# Fitting a nanobody to arsenate reductase

This site on arsenate reductase poses a mixed chemical problem. Greasy side chains lie alongside a glutamate, histidines and loops with exposed backbone, so a binder has to cover nonpolar surface while finding partners for the polar groups it takes away from water.

The target sequence: MENKKTIYFLCTGNSCRSQMAEAWGKQYLGDKWNVYSAGIEAHGVNPNAIKAMNEVNIDITNQTSDIIDANILNRADLVVTLCSHADAVCPSTPPHVNRVHWGFDDPAGKEWPEFQRVRDEIGERIKRFSETGE

The starting nanobody: QVQLQESGGGSVQPGGSLTLSCAASGYGVIIPAMGWFRQAPGKENEGVAAIFFTIKMITYADSVKGRFTISRDNAKDTVYLRMNSLKPEDTAIYYCASLAREDDSHEYSMYWGQGTQVTVSS

Here is the predicted structure of the unmutated complex.
């Protein structure tokens, strides 16, 4: 049994950016990290997020949209907020939980190229984290 | 659009109490969270308290824990901040804030009230 750290990707609705981040996180971090995502609300996984990840050969049809779980939040080694609203209103974390903000534009309600762009930006950021620890 | 109306500010002596209220209104909006921020003269804006309706969580700044209580009127989009044991350091403009979206949208916006002055002095 490997000793894995826990990373928790938070957004307001857990439908698009945090779902993409969960998917990229499982791909780049999954050997060393348990990867979860959640929101203040749970709106279901955005179909365009599913399509966008499918274009890069990542199937997220089994991912779920969830509200923040206090047990995961309190046990996380790293909490990552993905939008400025989630960062501004994020519930307090225990002192031992590191919290960082990696902000990305909200593609919901926007044109298809915005979904592709945000997908790729999130992937690049997580890949950089996997390589550098930062 | 969401409109936020604060009330309840004023002047009190140290040790006194005030209750702020904030009523939210708007057509076709969902408000999953509301809270209070404050800005003292020469200081940065800081979060004071927030209530997250969907995840049923409440947060407070360390400086106000045990003295302030945030609550919601179950029948209305109105939140209250009961401030007890007030100190001169609590003197600030207090702003109500709301996270909101339209009913069929997943696009959130942050809305702010105009602020209400709280002054604690002997």

Every structure and binding outcome here is computed, and none is measured. Numbering runs sequentially along each chain and follows no antibody scheme. Residues belong to the binder unless labelled as the target's. Each candidate is made from the incumbent, the best design so far.

## 1. R101Y

Problem: R101, in the CDR3 loop, forms a salt bridge with target E41, and both hydrogen-bonds to and rests against target H43. Which is predicted to bind more tightly, the R101Y candidate or the incumbent?

Solution: The incumbent, by far. The candidate has no reliable pose, plausibly because tyrosine cannot supply the positive charge that complements the glutamate.

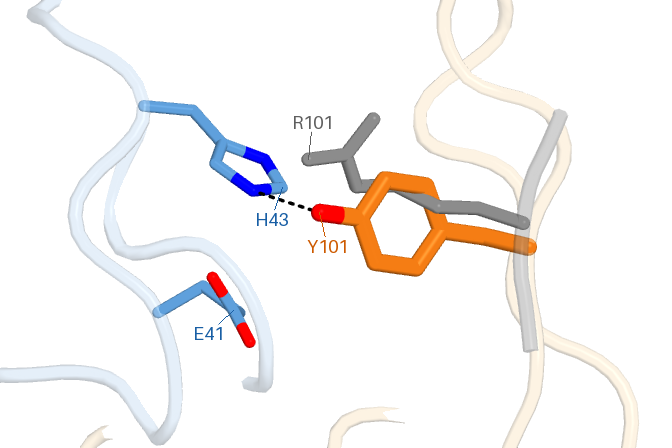
R101Y beside target E41 and H43, with the old side chain gray, the new one orange and target residues blue. Throughout, dashed lines are the polar contacts of just the one model drawn; a bond that most other predictions lack is treated as absent in the text.

## 2. A50F+F52H

Problem: In CDR2, A50 makes no steady contact, while F52 lies against target I40, V89, C90 and P91. How does A50F+F52H change predicted affinity?

Solution: It rises, and both edits carry forward. Both new rings touch target V89, and H52 hydrogen-bonds to its backbone. T59 and Y60 gain hydrogen bonds with target S92, while those from T54 to target I40 and R101 to target H43 disappear. The pair may divide the labor, with phenylalanine covering nonpolar surface and histidine satisfying backbone.

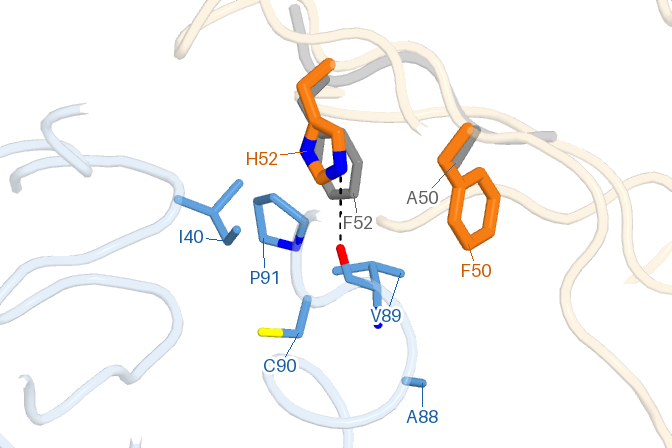
A50F+F52H near target I40, V89, C90 and P91.

## 3. P32V+I58T

Problem: P32 in CDR1 touches target I40 and E41, and I58 in CDR2 has no steady partner. What is the predicted effect of P32V+I58T on binding?

Solution: Positive, so this becomes the incumbent. V32 keeps proline's partners, and T58 makes a backbone-to-backbone hydrogen bond with target S92. H52 reaches target I40, while T59 trades target P91 and S92 for hydrogen bonds to the backbone of target V89 and C90. CDR2 may be settling into a better fit, though neither edit can claim sole credit.

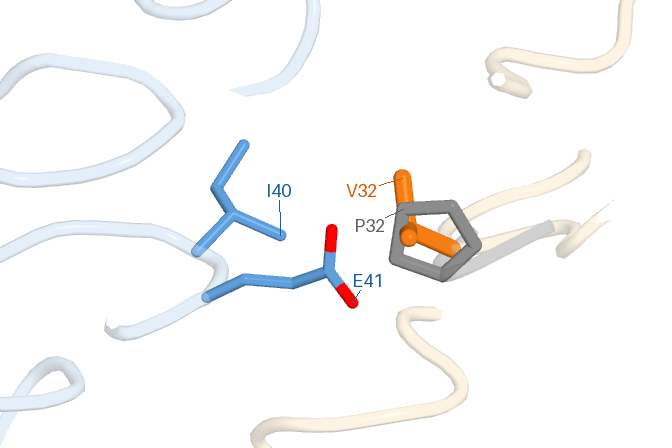
P32V beside target I40 and E41.

## 4. T59V+M110L

Problem: Besides making those hydrogen bonds, T59 in CDR2 leans on target C90. M110 in CDR3 grazes target H85, A88 and V89. Should we expect T59V+M110L to bind worse than the incumbent?

Solution: Yes, it is predicted to be far worse. V59 touches target C90 and P91, and L110 brushes target H85. Valine may add too little packing to repay the lost hydroxyl, but M110L could also be responsible.

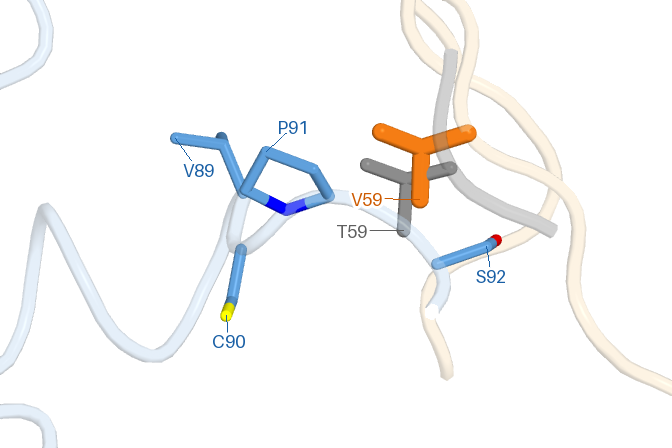
T59V near target V89, C90, P91 and S92.

## 5. T59M

Problem: T59 still rests on target C90 and hydrogen-bonds to the backbone of target V89 and C90. Might T59M be expected to bind more poorly?

Solution: No, predicted binding improves, and T59M joins the incumbent. M59 gives up the hydrogen bonds and lies against target C90 and P91. Valine has the same partners, so contacts alone don't explain the gain. Methionine's longer, flexible chain may fit this surface more closely.

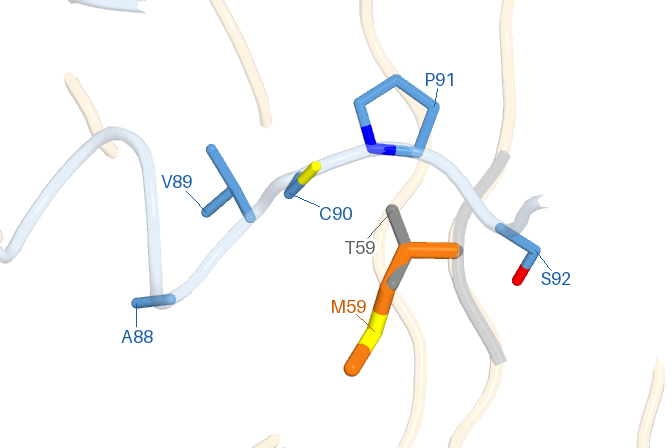
T59M beside the target stretch from A88 to S92.

## 6. Y108V+M110V

Problem: In CDR3, Y108 contacts target T12 and E41 and hydrogen-bonds to target E41 and H43. M110 skims target H85 and V89. Which has tighter modelled binding, Y108V+M110V or the incumbent?

Solution: The incumbent, by a wide margin. V108 retains only target T12, V110 meets target H85, and L99 shifts from target H85 to V89. Losing tyrosine's ring and hydrogen bonds is a likely cost, although the edits are not separated.

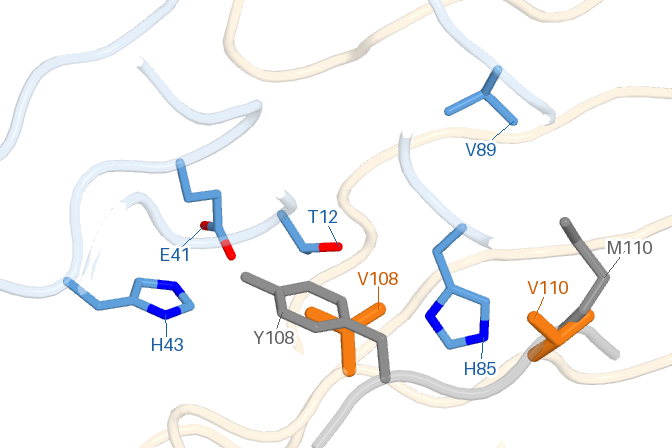
Y108V+M110V with target T12, E41, H43, H85 and V89.

## 7. I55L+M59S

Problem: I55 in CDR2 nestles against target I40, I67 and I68, while M59 covers target C90 and P91. What happens to predicted affinity with I55L+M59S?

Solution: It falls sharply. The binder shifts, putting L55 against target Y28 and K127, with S59 just reaching target E55 and V56. Changing the branching at one hydrophobic contact while shrinking another may leave too little to hold the original pose.

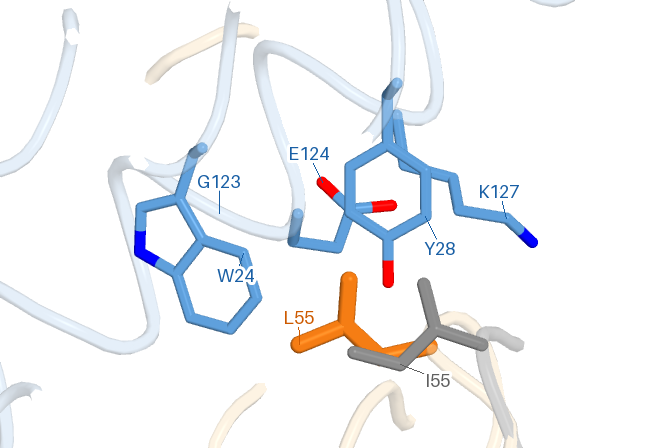
I55L near target W24, Y28 and K127, with the incumbent overlaid on the candidate's pose.

## 8. I55K+H106Q

Problem: I55 sits on the same target isoleucines, and H106 in CDR3 touches target H43. How should I55K+H106Q affect computed binding?

Solution: Negatively, and strongly so, with no dependable pose emerging. Placing lysine's charge against a hydrophobic patch is probably costly, though this pair cannot clear H106Q.

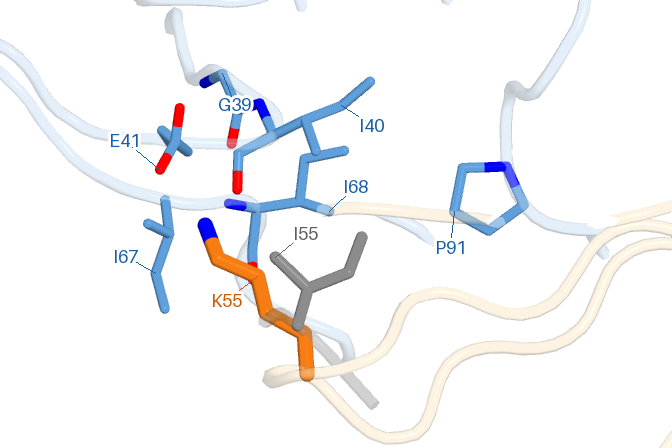
I55K near target I40, I67 and I68, overlaid on the incumbent's pose.

## 9. V32A+I55Y

Problem: V32 contacts target I40 and E41, and I55 contacts target I40, I67 and I68. Is V32A+I55Y predicted to bind worse than the incumbent?

Solution: Yes, much worse. A32 loses target I40, yet Y55 keeps isoleucine's partners, H52 gains target P91 and T54 gains target I67. These contacts hardly explain so large a drop. Alanine may leave a gap, or tyrosine may fit awkwardly.

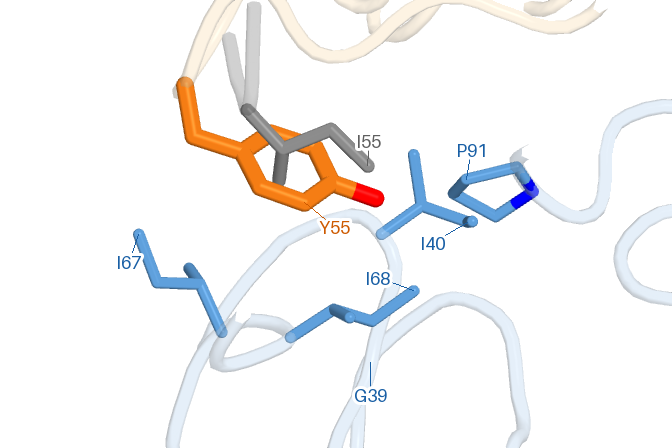
I55Y beside target I40, I67 and I68.

## 10. I30F+L99N

Problem: I30 in CDR1 only brushes target E41, and L99 in CDR3 rests on target H85. Might we expect poorer binding from I30F+L99N?

Solution: Yes, the prediction is far poorer, and the binder cannot be placed with confidence. Polar asparagine may be a bad substitute for leucine against the histidine ring, or the added bulk in CDR1 may interfere.

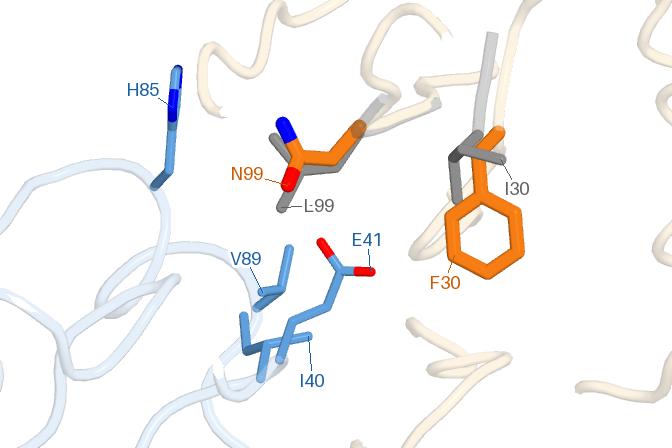
I30F+L99N near target I40, E41, H85 and V89, overlaid on the incumbent's pose.

## 11. T58Y+H106Q

Problem: T58 shares a backbone hydrogen bond with target S92, and H106 lies against target H43. Between T58Y+H106Q and the incumbent, which is predicted to bind more tightly?

Solution: Neither. They look equivalent, so the incumbent stays. Both contacts survive, and H52 replaces M59 against target P91. Position 58 probably tolerates the change because it binds through its backbone. The apparent tolerance of H106Q also points to lysine as the trouble in candidate 8.

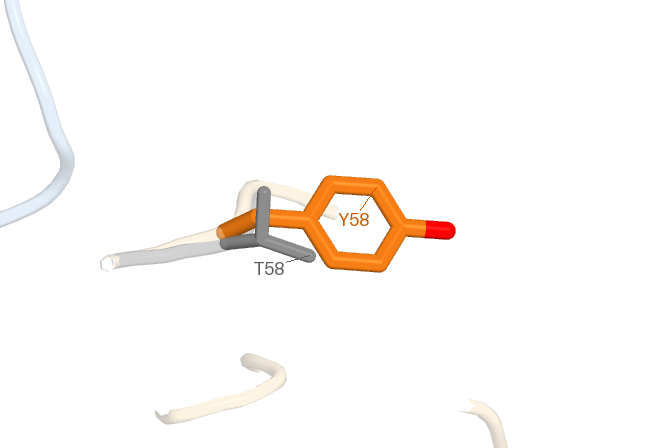
A close-up of T58Y, with no target residue near enough to draw.

## 12. L99F+Y108L

Problem: L99 touches target H85, while Y108 engages target T12, E41 and H43. How does predicted affinity respond to L99F+Y108L?

Solution: It drops steeply, leaving no trustworthy pose. Like valine, leucine at 108 cannot make tyrosine's side-chain hydrogen bonds, a plausible shared cause. Phenylalanine at 99 may add crowding.

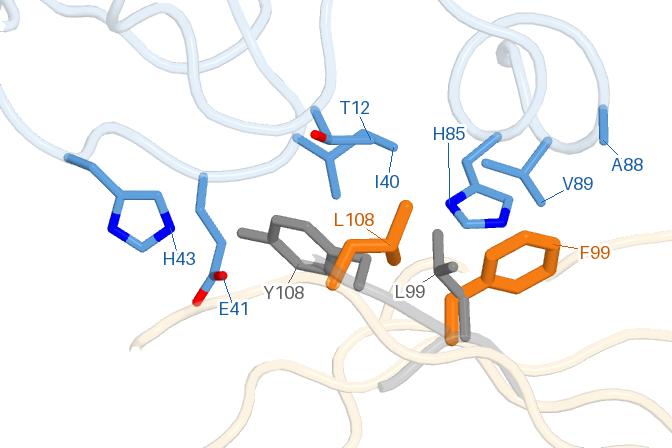
L99F+Y108L near target T12, E41, H43 and H85, overlaid on the incumbent's pose.

## 13. L99H+M110K

Problem: L99 leans on target H85, and M110 lightly contacts target H85 and V89. What verdict describes the predicted effect of L99H+M110K on binding?

Solution: Negative. The loss is large and the pose uncertain. Both edits put polar groups where nonpolar ones sit, which may make this surface harder to bury or unsettle CDR3.

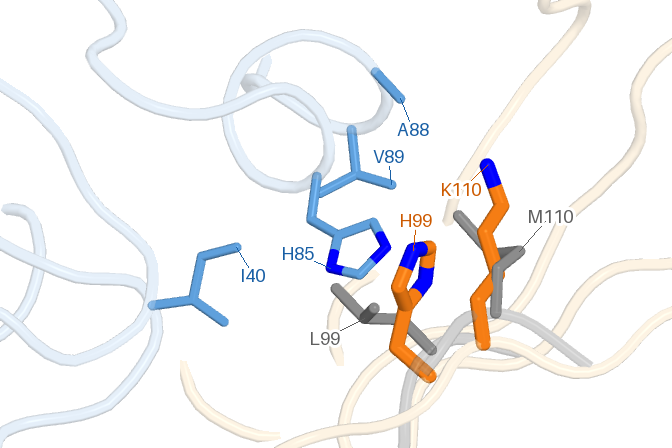
L99H+M110K near target H85, A88 and V89, overlaid on the incumbent's pose.

## 14. V32P+I55G

Problem: V32 meets target I40 and E41, and I55 covers the target's isoleucine patch. Should V32P+I55G be expected to bind worse than the incumbent?

Solution: Yes, modelled binding is much worse, with no convincing pose. Proline at 32 is compatible with the earlier complexes, so suspicion falls on glycine, which removes the hydrophobic side chain and may loosen CDR2.

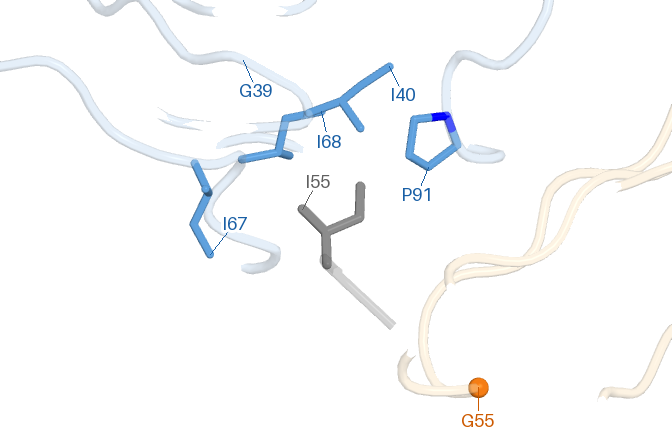
I55G near target I40, I67 and I68, overlaid on the incumbent's pose.

## 15. I55R+Y108W

Problem: I55 contacts target I40, I67 and I68, while Y108 touches target T12 and hydrogen-bonds to target E41 and H43. Might I55R+Y108W be expected to bind more poorly?

Solution: Yes, far poorer binding is expected, and no pose is well supported. Arginine brings charge to a greasy patch, while tryptophan is bulkier than tyrosine and lacks its hydroxyl. Either could account for the loss.

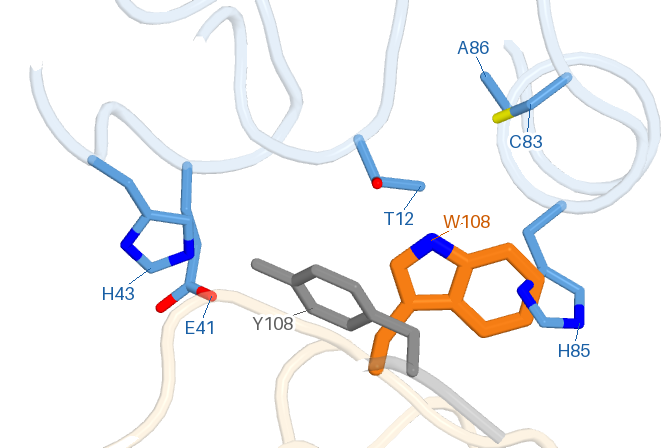
Y108W near target T12, E41, H43 and H85, overlaid on the incumbent's pose.

## What this target wants

The best design is candidate 5, which carries P32V+A50F+F52H+I58T+T59M and is predicted to bind far better than the start.

Its sequence: QVQLQESGGGSVQPGGSLTLSCAASGYGVIIVAMGWFRQAPGKENEGVAFIHFTIKMTMYADSVKGRFTISRDNAKDTVYLRMNSLKPEDTAIYYCASLAREDDSHEYSMYWGQGTQVTVSS

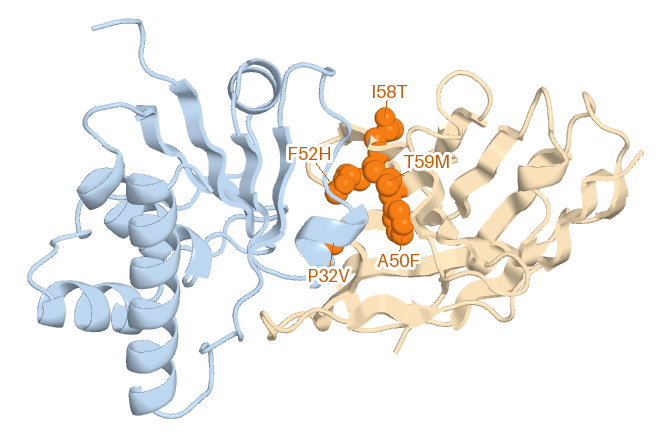
The final complex, with the target pale blue, the binder pale orange and side chains that differ from the start as orange spheres.

The predictions favor a CDR2 that combines packing with hydrogen bonds along target V89 to S92. F50 and H52 meet target V89, flexible M59 covers target C90 and P91, and the backbones of T58 and Y60 bond to target S92. Of the retained edits, only T59M shows its benefit alone.

They also favor nonpolar side chains at the hydrophobic contacts: I55 on target I40, I67 and I68, V32 beside target I40, and L99 on target H85. Around target E41 and H43, they prefer the positive charge of R101 and the ring and hydroxyl of Y108. Positions 58 and 106 look more forgiving.

The edits to avoid are those that put charge or a different shape at 55, replace the arginine at 101 or the tyrosine at 108, or disturb L99 and M110. Apart from R101Y, these warnings come from paired edits, so each position's share of the predicted loss remains an inference.